Client: The target is transcription factor Adf-1 from Folsomia candida: MTTKVISAPKSPLDLEEKLILLVQQRPALYDKKDPAYKNRNTRAVMWEEIGKLLGKTEFDCQQLWTKLRSQFSGFLRKLRNPSGKEDKPRPFFRHEGAMRFIRDIVDPDER

The starting binder is a nanobody: QVQLQESGGGLVQAGGSLRLSCAASGNIPIIYLMGWYRQAPGKEREFVAGIRPFDIIDYADSVKGRFTISRDNAKNTVYLQMNSLKPEDTAVYYCAVALIVDLIRDTFYIYWGQGTQVTVSS

Predicted structure:
């Protein structure tokens, strides 16, 4: 095992991308099958940890996640609502790929 | 503290295959890069393959089409499938993990495995 410490250049990840990655690592915050999904104390500790890591309050982190999840849900709905096939451009959501891990959760009945 | 455990090296004939794996454990806020570098005797360590967040994958030109990198996010483990091996691939392969340890200041740490020997005979 080898450890090396370096200072890195400017991060390629913005606040929203960091939040998405941190939430993805914590299934209890989004996956109903996770044993801790309904455990409010465990989820609160997870949000507190995310807040400390990002230098934000846990309320701000939760609010931002709620916004991102709502935007992703709306994006998925627009994808499945055809309106004159070739007449309209495909909808855009910059975190489409990053948030794919919750697709079935926010739009479970879509086929 | 972050620990890396590598496996999968060895001796193989040209045209053969090997699969490397590397598991990262410890207190890990965000893993920015998981991948492999290699170093042949008397040469500098060079990038082979890596996975960045959101499944952005990069390969060195010399291994494209022959090597495939993948990861298991639940286990923080990265795999390198090496096919159609050539004598020029002979090197010590090092797992590398780049972490963002301070997300406010974007401080990065790079952790290196101990290395595993891959030898490709003609």
């Amino acid at each position: 095992m080898t450890t090396k410490v370096i200072s890195a250049p400017k991060s390629p990840l913005d606040l929203e991308e960091k939040l998405i990655l941190l939430v993805q690592q914590r299934p209890a915050l989004y996956d109903k099958k996770d044993p801790a999904y309904k455990n409010r104390n465990t989820r609160a500790v997870m949000w507190e940890e995310i807040g400390k890591l990002l230098g934000k309050t846990e309320f701000d982190c939760q609010q931002l996640w709620t916004k991102l999840r709502s935007q992703f849900s709306g994006f998925l709905r627009k994808l499945r609502n055809p309106s004159g096939k070739e007449d309209k451009p495909r909808p855009f959501f910059r975190h489409e790929g990053a948030m794919r891990f919750i697709r079935d959760i926010v739009d479970p009945d879509e086929r | 503290q972050v620990q890396l455990q590598e496996s999968g090296g060895g001796l193989v004939q040209a045209g053969g295959s090997l699969r490397l794996s590397c598991a990262a454990s410890g207190n890990i806020p965000i893993i920015y890069l998981m991948g492999w570098y290699r170093q042949a005797p008397g040469k500098e360590r060079e990038f082979v393959a890596g996975i960045r967040p959101f499944d952005i994958i990069d390969y060195a030109d010399s291994v494209k089409g022959r090597f495939t990198i993948s990861r298991d996010n639940a286990k923080n483990t990265v795999y390198l499938q090496m096919n159609s091996l050539k004598p020029e691939d002979t090197a010590v392969y090092y797992c590398a993990v780049a972490l963002i340890v301070d997300l406010i200041r974007d401080t990065f740490y790079i952790y290196w495995g101990q290395g595993t020997q891959v030898t490709v005979s003609s």

Where do they meet?

Consultant: The nanobody covers a helical surface and the target's N-terminal stretch. Numbering runs sequentially along each chain. In CDR1, I30 lies against target K18, L21 and L22, with Y32 at target P12 and L13. In CDR2, P53 and F54 share target L21. In CDR3, L103 and I104 gather around target L54, D106 forms a salt bridge with target K18, and residues 108 to 111 follow the target's N-terminus. All structures and binding outcomes here are predictions from a modeled interface, not measurements.

Client: Call the best design so far the template. What about Y109W, I110L and Y111R?

Consultant: Y109 touches target V5, and Y111 target T3. I110 rests on target I6 and makes a backbone hydrogen bond with target K4. The mutant scores below the template. Those contacts survive and W109 also reaches target T3, while Y32 trades target P12 for P9. None of this clearly explains the decline.

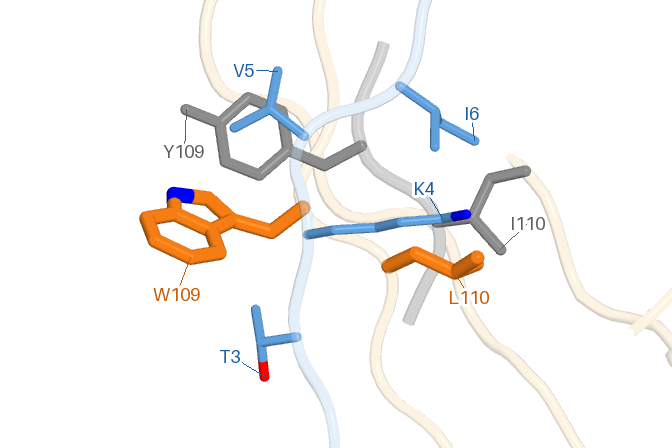
I110L and Y109W beside target T3, K4, V5 and I6, with old side chains gray, new ones orange and target residues blue. The close-ups each come from a single predicted structure, whose polar contacts are dashed; some don't hold up in repeat predictions, and the text doesn't count them.

Client: How do I30P and I100M fare?

Consultant: I30 sits against target K18, L21 and L22, while I100 grazes target L13. The pair is predicted to diminish binding. The binder shifts, and P30 meets target Q25 instead, while M100 remains marginal. Losing isoleucine's cover of the two leucines probably costs more than is gained by a new hydrogen bond from R52 to the backbone of target S11.

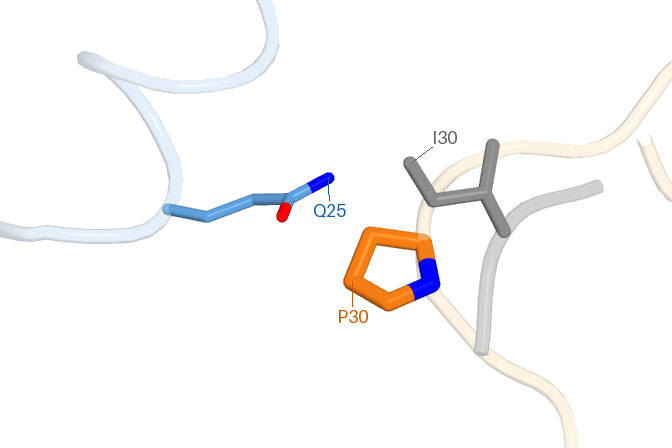
I30P near target Q25, with the old binder laid onto the new pose.

Client: And P29K, Y109N and Y111L?

Consultant: P29 touches target L53 and hydrogen-bonds through its backbone to target Q25; the tyrosines meet target V5 and T3. This mutant scores about level with the template, which stays. In a shifted pose, K29 only brushes target Q25, and N109 and L111 have no lasting contact. That suggests the original contacts at these positions are dispensable.

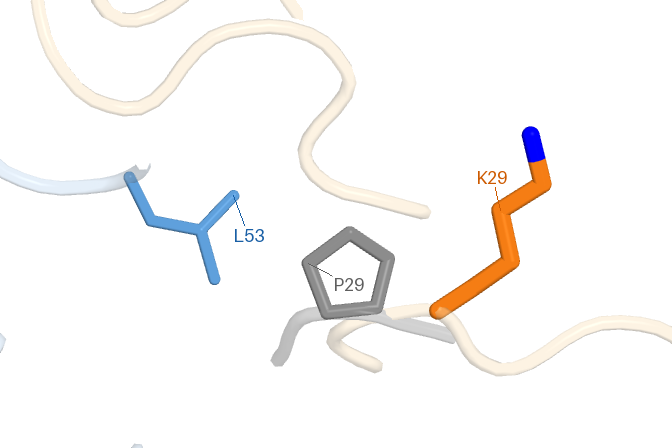
P29K beside target L53.

Client: What happens with I100V and D106F?

Consultant: I100 is at the edge of target L13, and D106 pairs with target K18. These substitutions are expected to reduce affinity sharply. No reliable pose emerges. Phenylalanine cannot form the salt bridge, a plausible cause, though the effect of I100V cannot be separated.

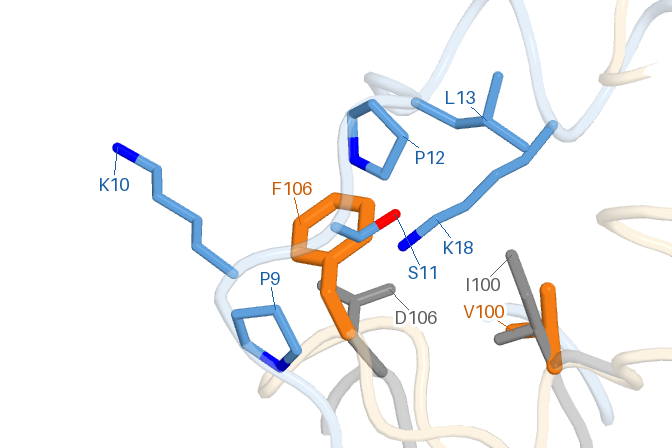
D106F and I100V laid onto the earlier pose, near target P12, L13 and K18.

Client: Suppose we take I104T, D106R and Y109F.

Consultant: I104 lies on target L54 and G55, D106 pairs with target K18, and Y109 touches target V5. The combination is computed to be strongly unfavorable, with no dependable placement. Arginine would put a positive charge beside the lysine, and threonine would offer less nonpolar surface; either could contribute.

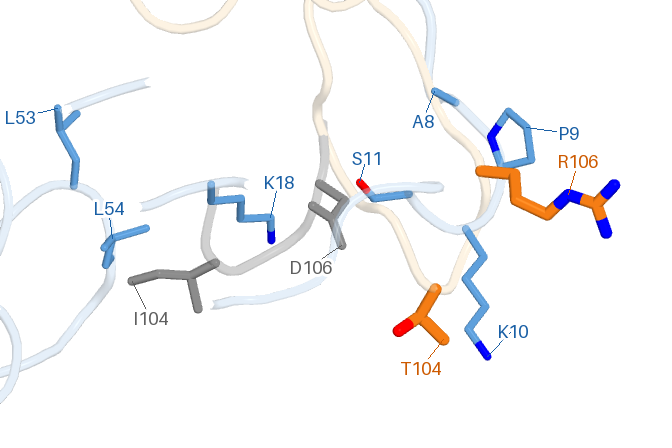
D106R and I104T laid onto the earlier pose, near target K18, L53 and L54.

Client: What about Y109H and I110T?

Consultant: Y109 and I110 hold target K4, V5 and I6. The pair is predicted to boost binding, and this mutant becomes the template. H109 has no stable contact and T110 just grazes target T3. But the pose shifts: Y32 leaves target P12 and hydrogen-bonds to the backbone of target S11, and I100 settles on target L13. Releasing the N-terminus may let the binder seat better nearby.

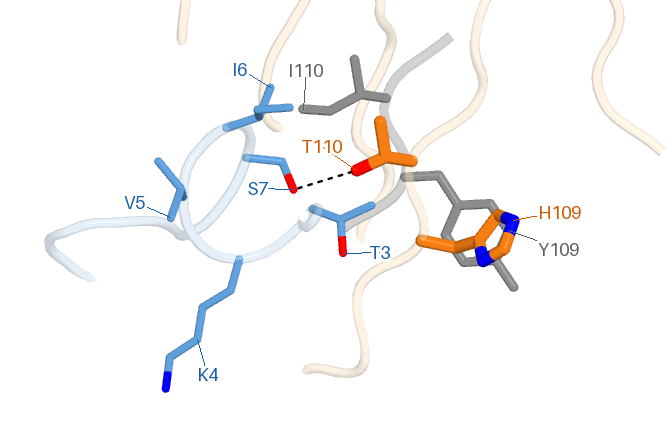
I110T and Y109H alongside target T3 through S7.

Client: How about Y32L, L103E and T110S?

Consultant: Y32 now touches target P9 and L13 besides bonding to S11. L103 nestles among target L22, L53 and L54, its backbone bonded to target K18. T110 skims target T3. The mutant scores far below the template and cannot be placed with confidence. Likely liabilities are a charge in the leucine patch and the loss of tyrosine's hydrogen bond.

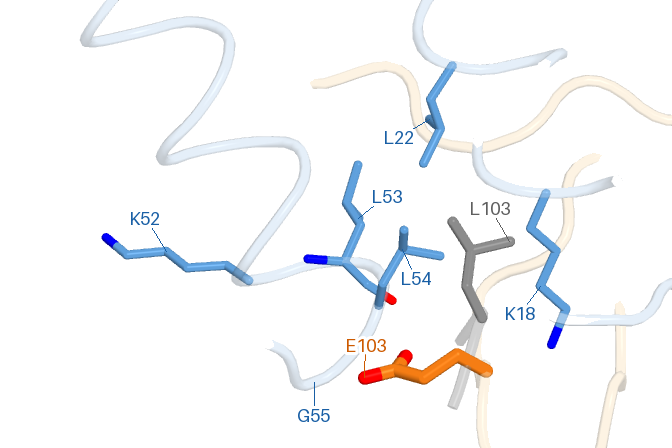
L103E among target K18, L22, L53 and L54.

Client: What do I100F, T107D and F108V do?

Consultant: I100 rests on target L13; T107 and F108 have no steady partner in this template. The set is computed to be unfavorable. F100 keeps target L13, but Y32 loses it, and L103 loses target L54 while gaining contact with K18. The larger ring may crowd Y32, although no mutant isolates it.

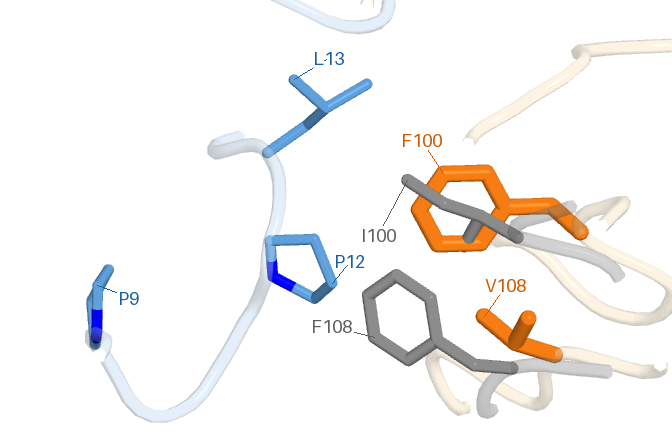
I100F and F108V near target P9, P12 and L13.

Client: And P29Y, F54G and T110V?

Consultant: F54 lies against target E17, L21 and A98. P29 only brushes target L22, Q25 and L53, as T110 does target T3. Together the substitutions are predicted to diminish binding greatly. There is no trustworthy pose to inspect, but glycine removes the entire aromatic side chain, which would plausibly leave that surface uncovered.

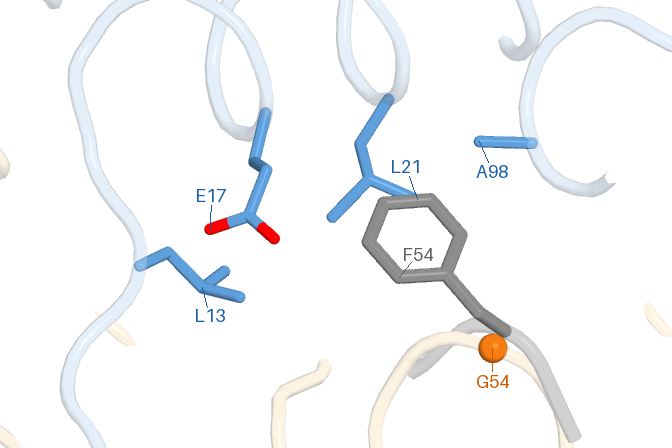
F54G laid onto the earlier pose, near target L13, E17, L21 and A98.

Client: What comes of L103K with I104V?

Consultant: Between them, L103 and I104 cover target L22, L53, L54 and G55. This pair is expected to reduce affinity markedly, and its pose is unresolved. Lysine would bring charge into a nonpolar patch near target K18, while valine shortens the neighboring contact; both may hurt.

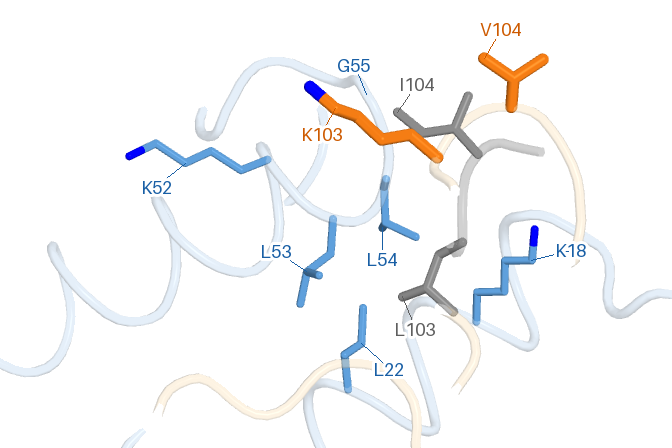
L103K and I104V by target K18, L22, L53, L54 and G55.

Client: What about F54W and I104W?

Consultant: F54 meets target E17, L21 and A98, and I104 meets target L54 and G55. The mutant scores far below the template, with no convincing pose. Both positions remain hydrophobic, so the likelier problem is tryptophan's size or shape at one or both.

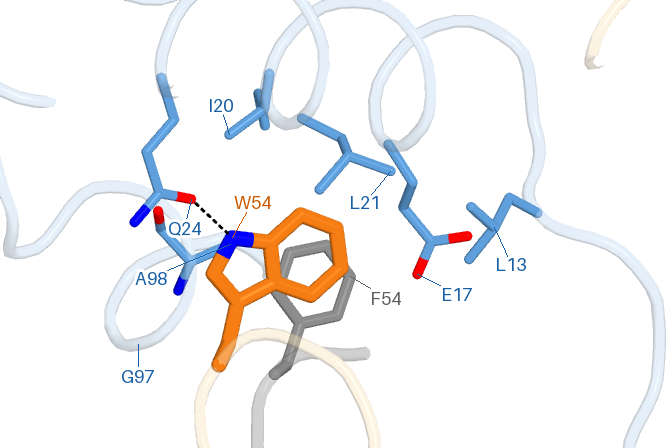
F54W near target E17, I20, L21 and A98.

Client: How do P29Y, Y32N and L103Q compare?

Consultant: P29 lightly touches target L22, Q25 and L53; Y32 engages target P9, S11 and L13; L103 occupies the leucine patch. The trio is computed to be highly unfavorable, and no binding mode is clear. Polar amides probably replace the ring and the leucine poorly, though P29Y may contribute too.

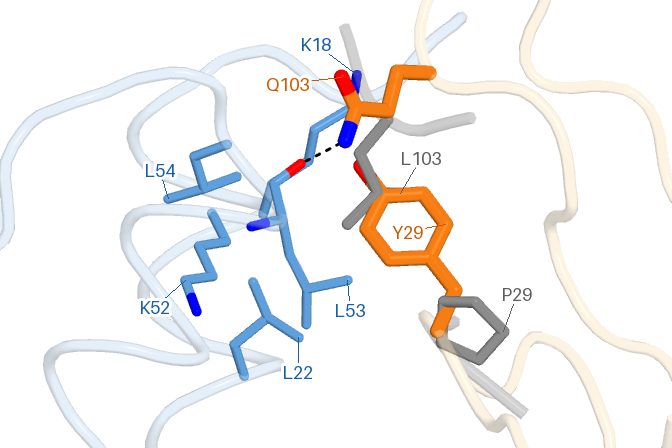
L103Q and P29Y near target K18, L22, L53 and L54.

Client: Consider Y32V, F54L and F108I.

Consultant: Y32 contacts target P9, S11 and L13, F54 contacts target E17, L21 and A98, and F108 is free. These substitutions are predicted to diminish binding substantially. The binder moves, V32 disengages, L54 keeps only target A98, and I100 loses target L13. I108 merely skims target A8. The smaller side chains seem unable to span what the rings at 32 and 54 cover.

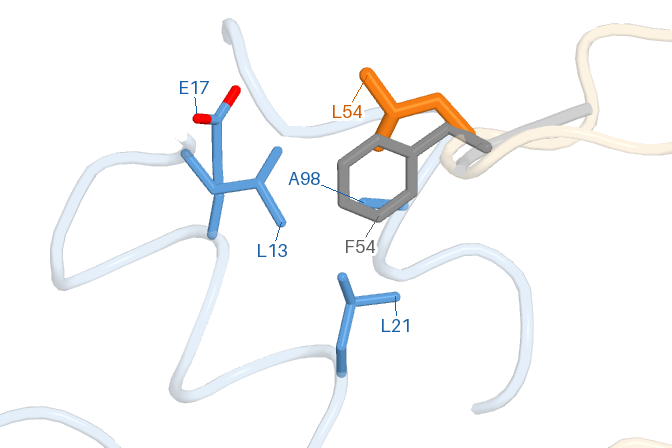
F54L beside target L13, E17, L21 and A98.

Client: And I100F, I104W and T110W?

Consultant: I100 sits on target L13, I104 on target L54 and G55, and T110 close to target T3. The mutant is expected to reduce affinity severely and has no credible pose. Excess bulk is a reasonable guess, since I100F and I104W each appear in another unfavorable mutant.

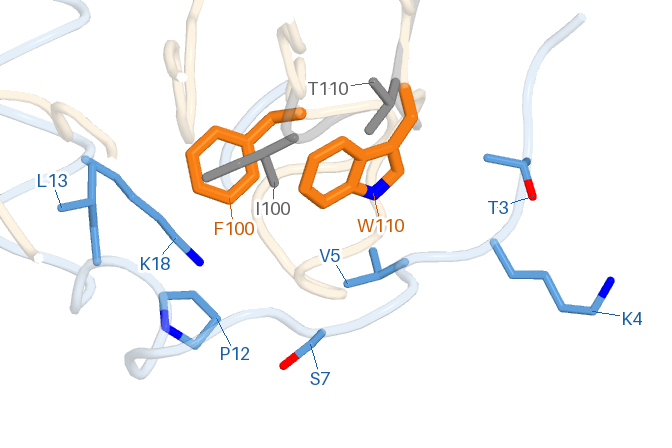
T110W and I100F near target T3, V5, P12 and L13.

Client: What happens with I30V and Y32K?

Consultant: I30 covers target K18, L21 and L22, while Y32 holds target P9, S11 and L13. The pair scores far below the template. Its placement is uncertain, but trimming the isoleucine and exchanging the ring for a flexible, charged chain could weaken both CDR1 anchors.

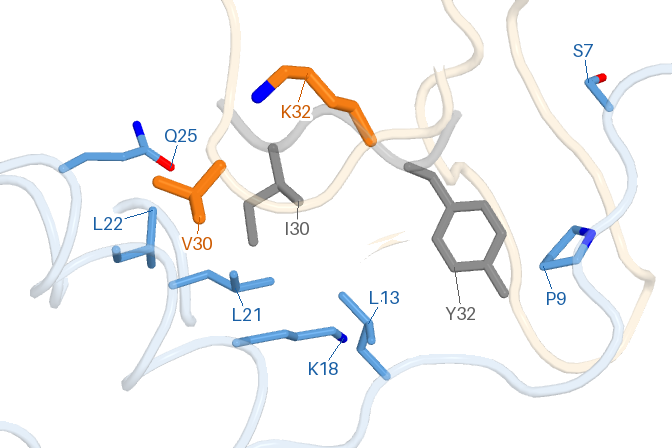
I30V and Y32K laid onto the earlier pose, near target P9, L13, K18, L21 and L22.

Client: How about P53V, F108L and T110S?

Consultant: P53 touches target L13 and L21, F108 has no regular partner, and T110 grazes target T3. Predicted binding is essentially unchanged, so the template stays. In a shifted pose, V53 keeps only target L21, L108 meets target S11, and S110 makes a backbone hydrogen bond with target V5. Y32 loses its bond to target S11. Gains and losses may cancel.

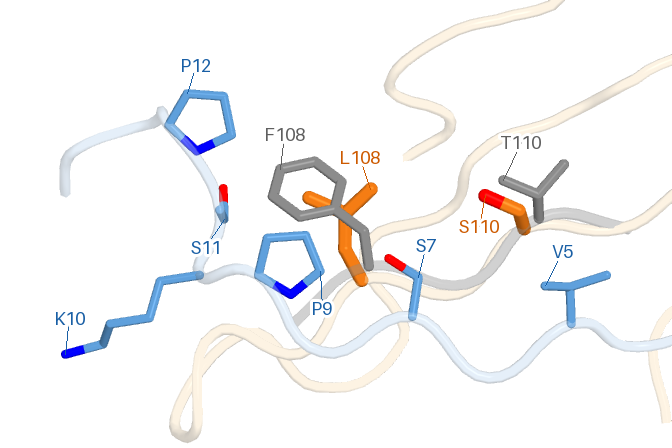
T110S and F108L near target V5 and S11, with the old binder laid onto the new pose.

Client: What about A98E, T107I and F108L?

Consultant: The binder's A98, T107 and F108 all lack steady contact with the target. The substitutions are expected to enhance affinity, and this mutant becomes the template. E98 forms a salt bridge with target K10, L108 brushes the same lysine, and I107 stays free. L103 also gains side-chain contact with target K18. The new charge pair is the likeliest reason, though it is not tested alone.

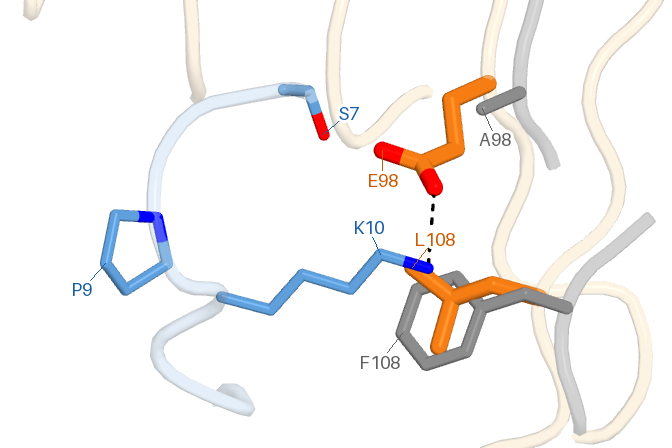
A98E and F108L near target S7, P9 and K10.

Client: Which design is best overall?

Consultant: The one carrying A98E, T107I, F108L, Y109H and I110T: QVQLQESGGGLVQAGGSLRLSCAASGNIPIIYLMGWYRQAPGKEREFVAGIRPFDIIDYADSVKGRFTISRDNAKNTVYLQMNSLKPEDTAVYYCAVELIVDLIRDILHTYWGQGTQVTVSS

It scores far above the starting design, and its predicted interface is moderately confident.

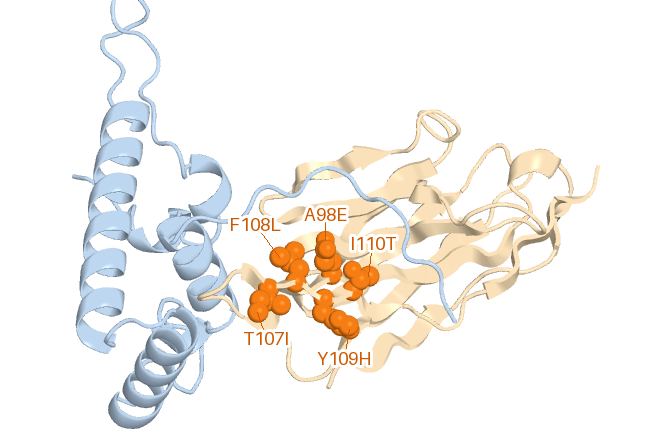
The final complex, with the target pale blue, the binder pale orange and side chains that differ from the start as orange spheres.

Client: So what does this target want from a binder?

Consultant: The predictions favor a fitted hydrophobic center: aliphatic I30, L103 and I104 over target L21, L22, L53 and L54, aromatic F54 against target E17, L21 and A98, and I100 on target L13. Tyrosine suits position 32, covering target L13 while hydrogen-bonding to the backbone of target S11. Around that center they favor acidic side chains, D106 for target K18 and E98 for target K10. The starting grip of residues 109 to 111 on the N-terminus appears unnecessary.

They disfavor mutants that make 103 polar or charged, remove the acid at 106, shrink 30, strip the rings from 32 or 54, or add bulk at 54, 100 or 104. Because every mutant combines substitutions, these preferences for individual positions remain inferences.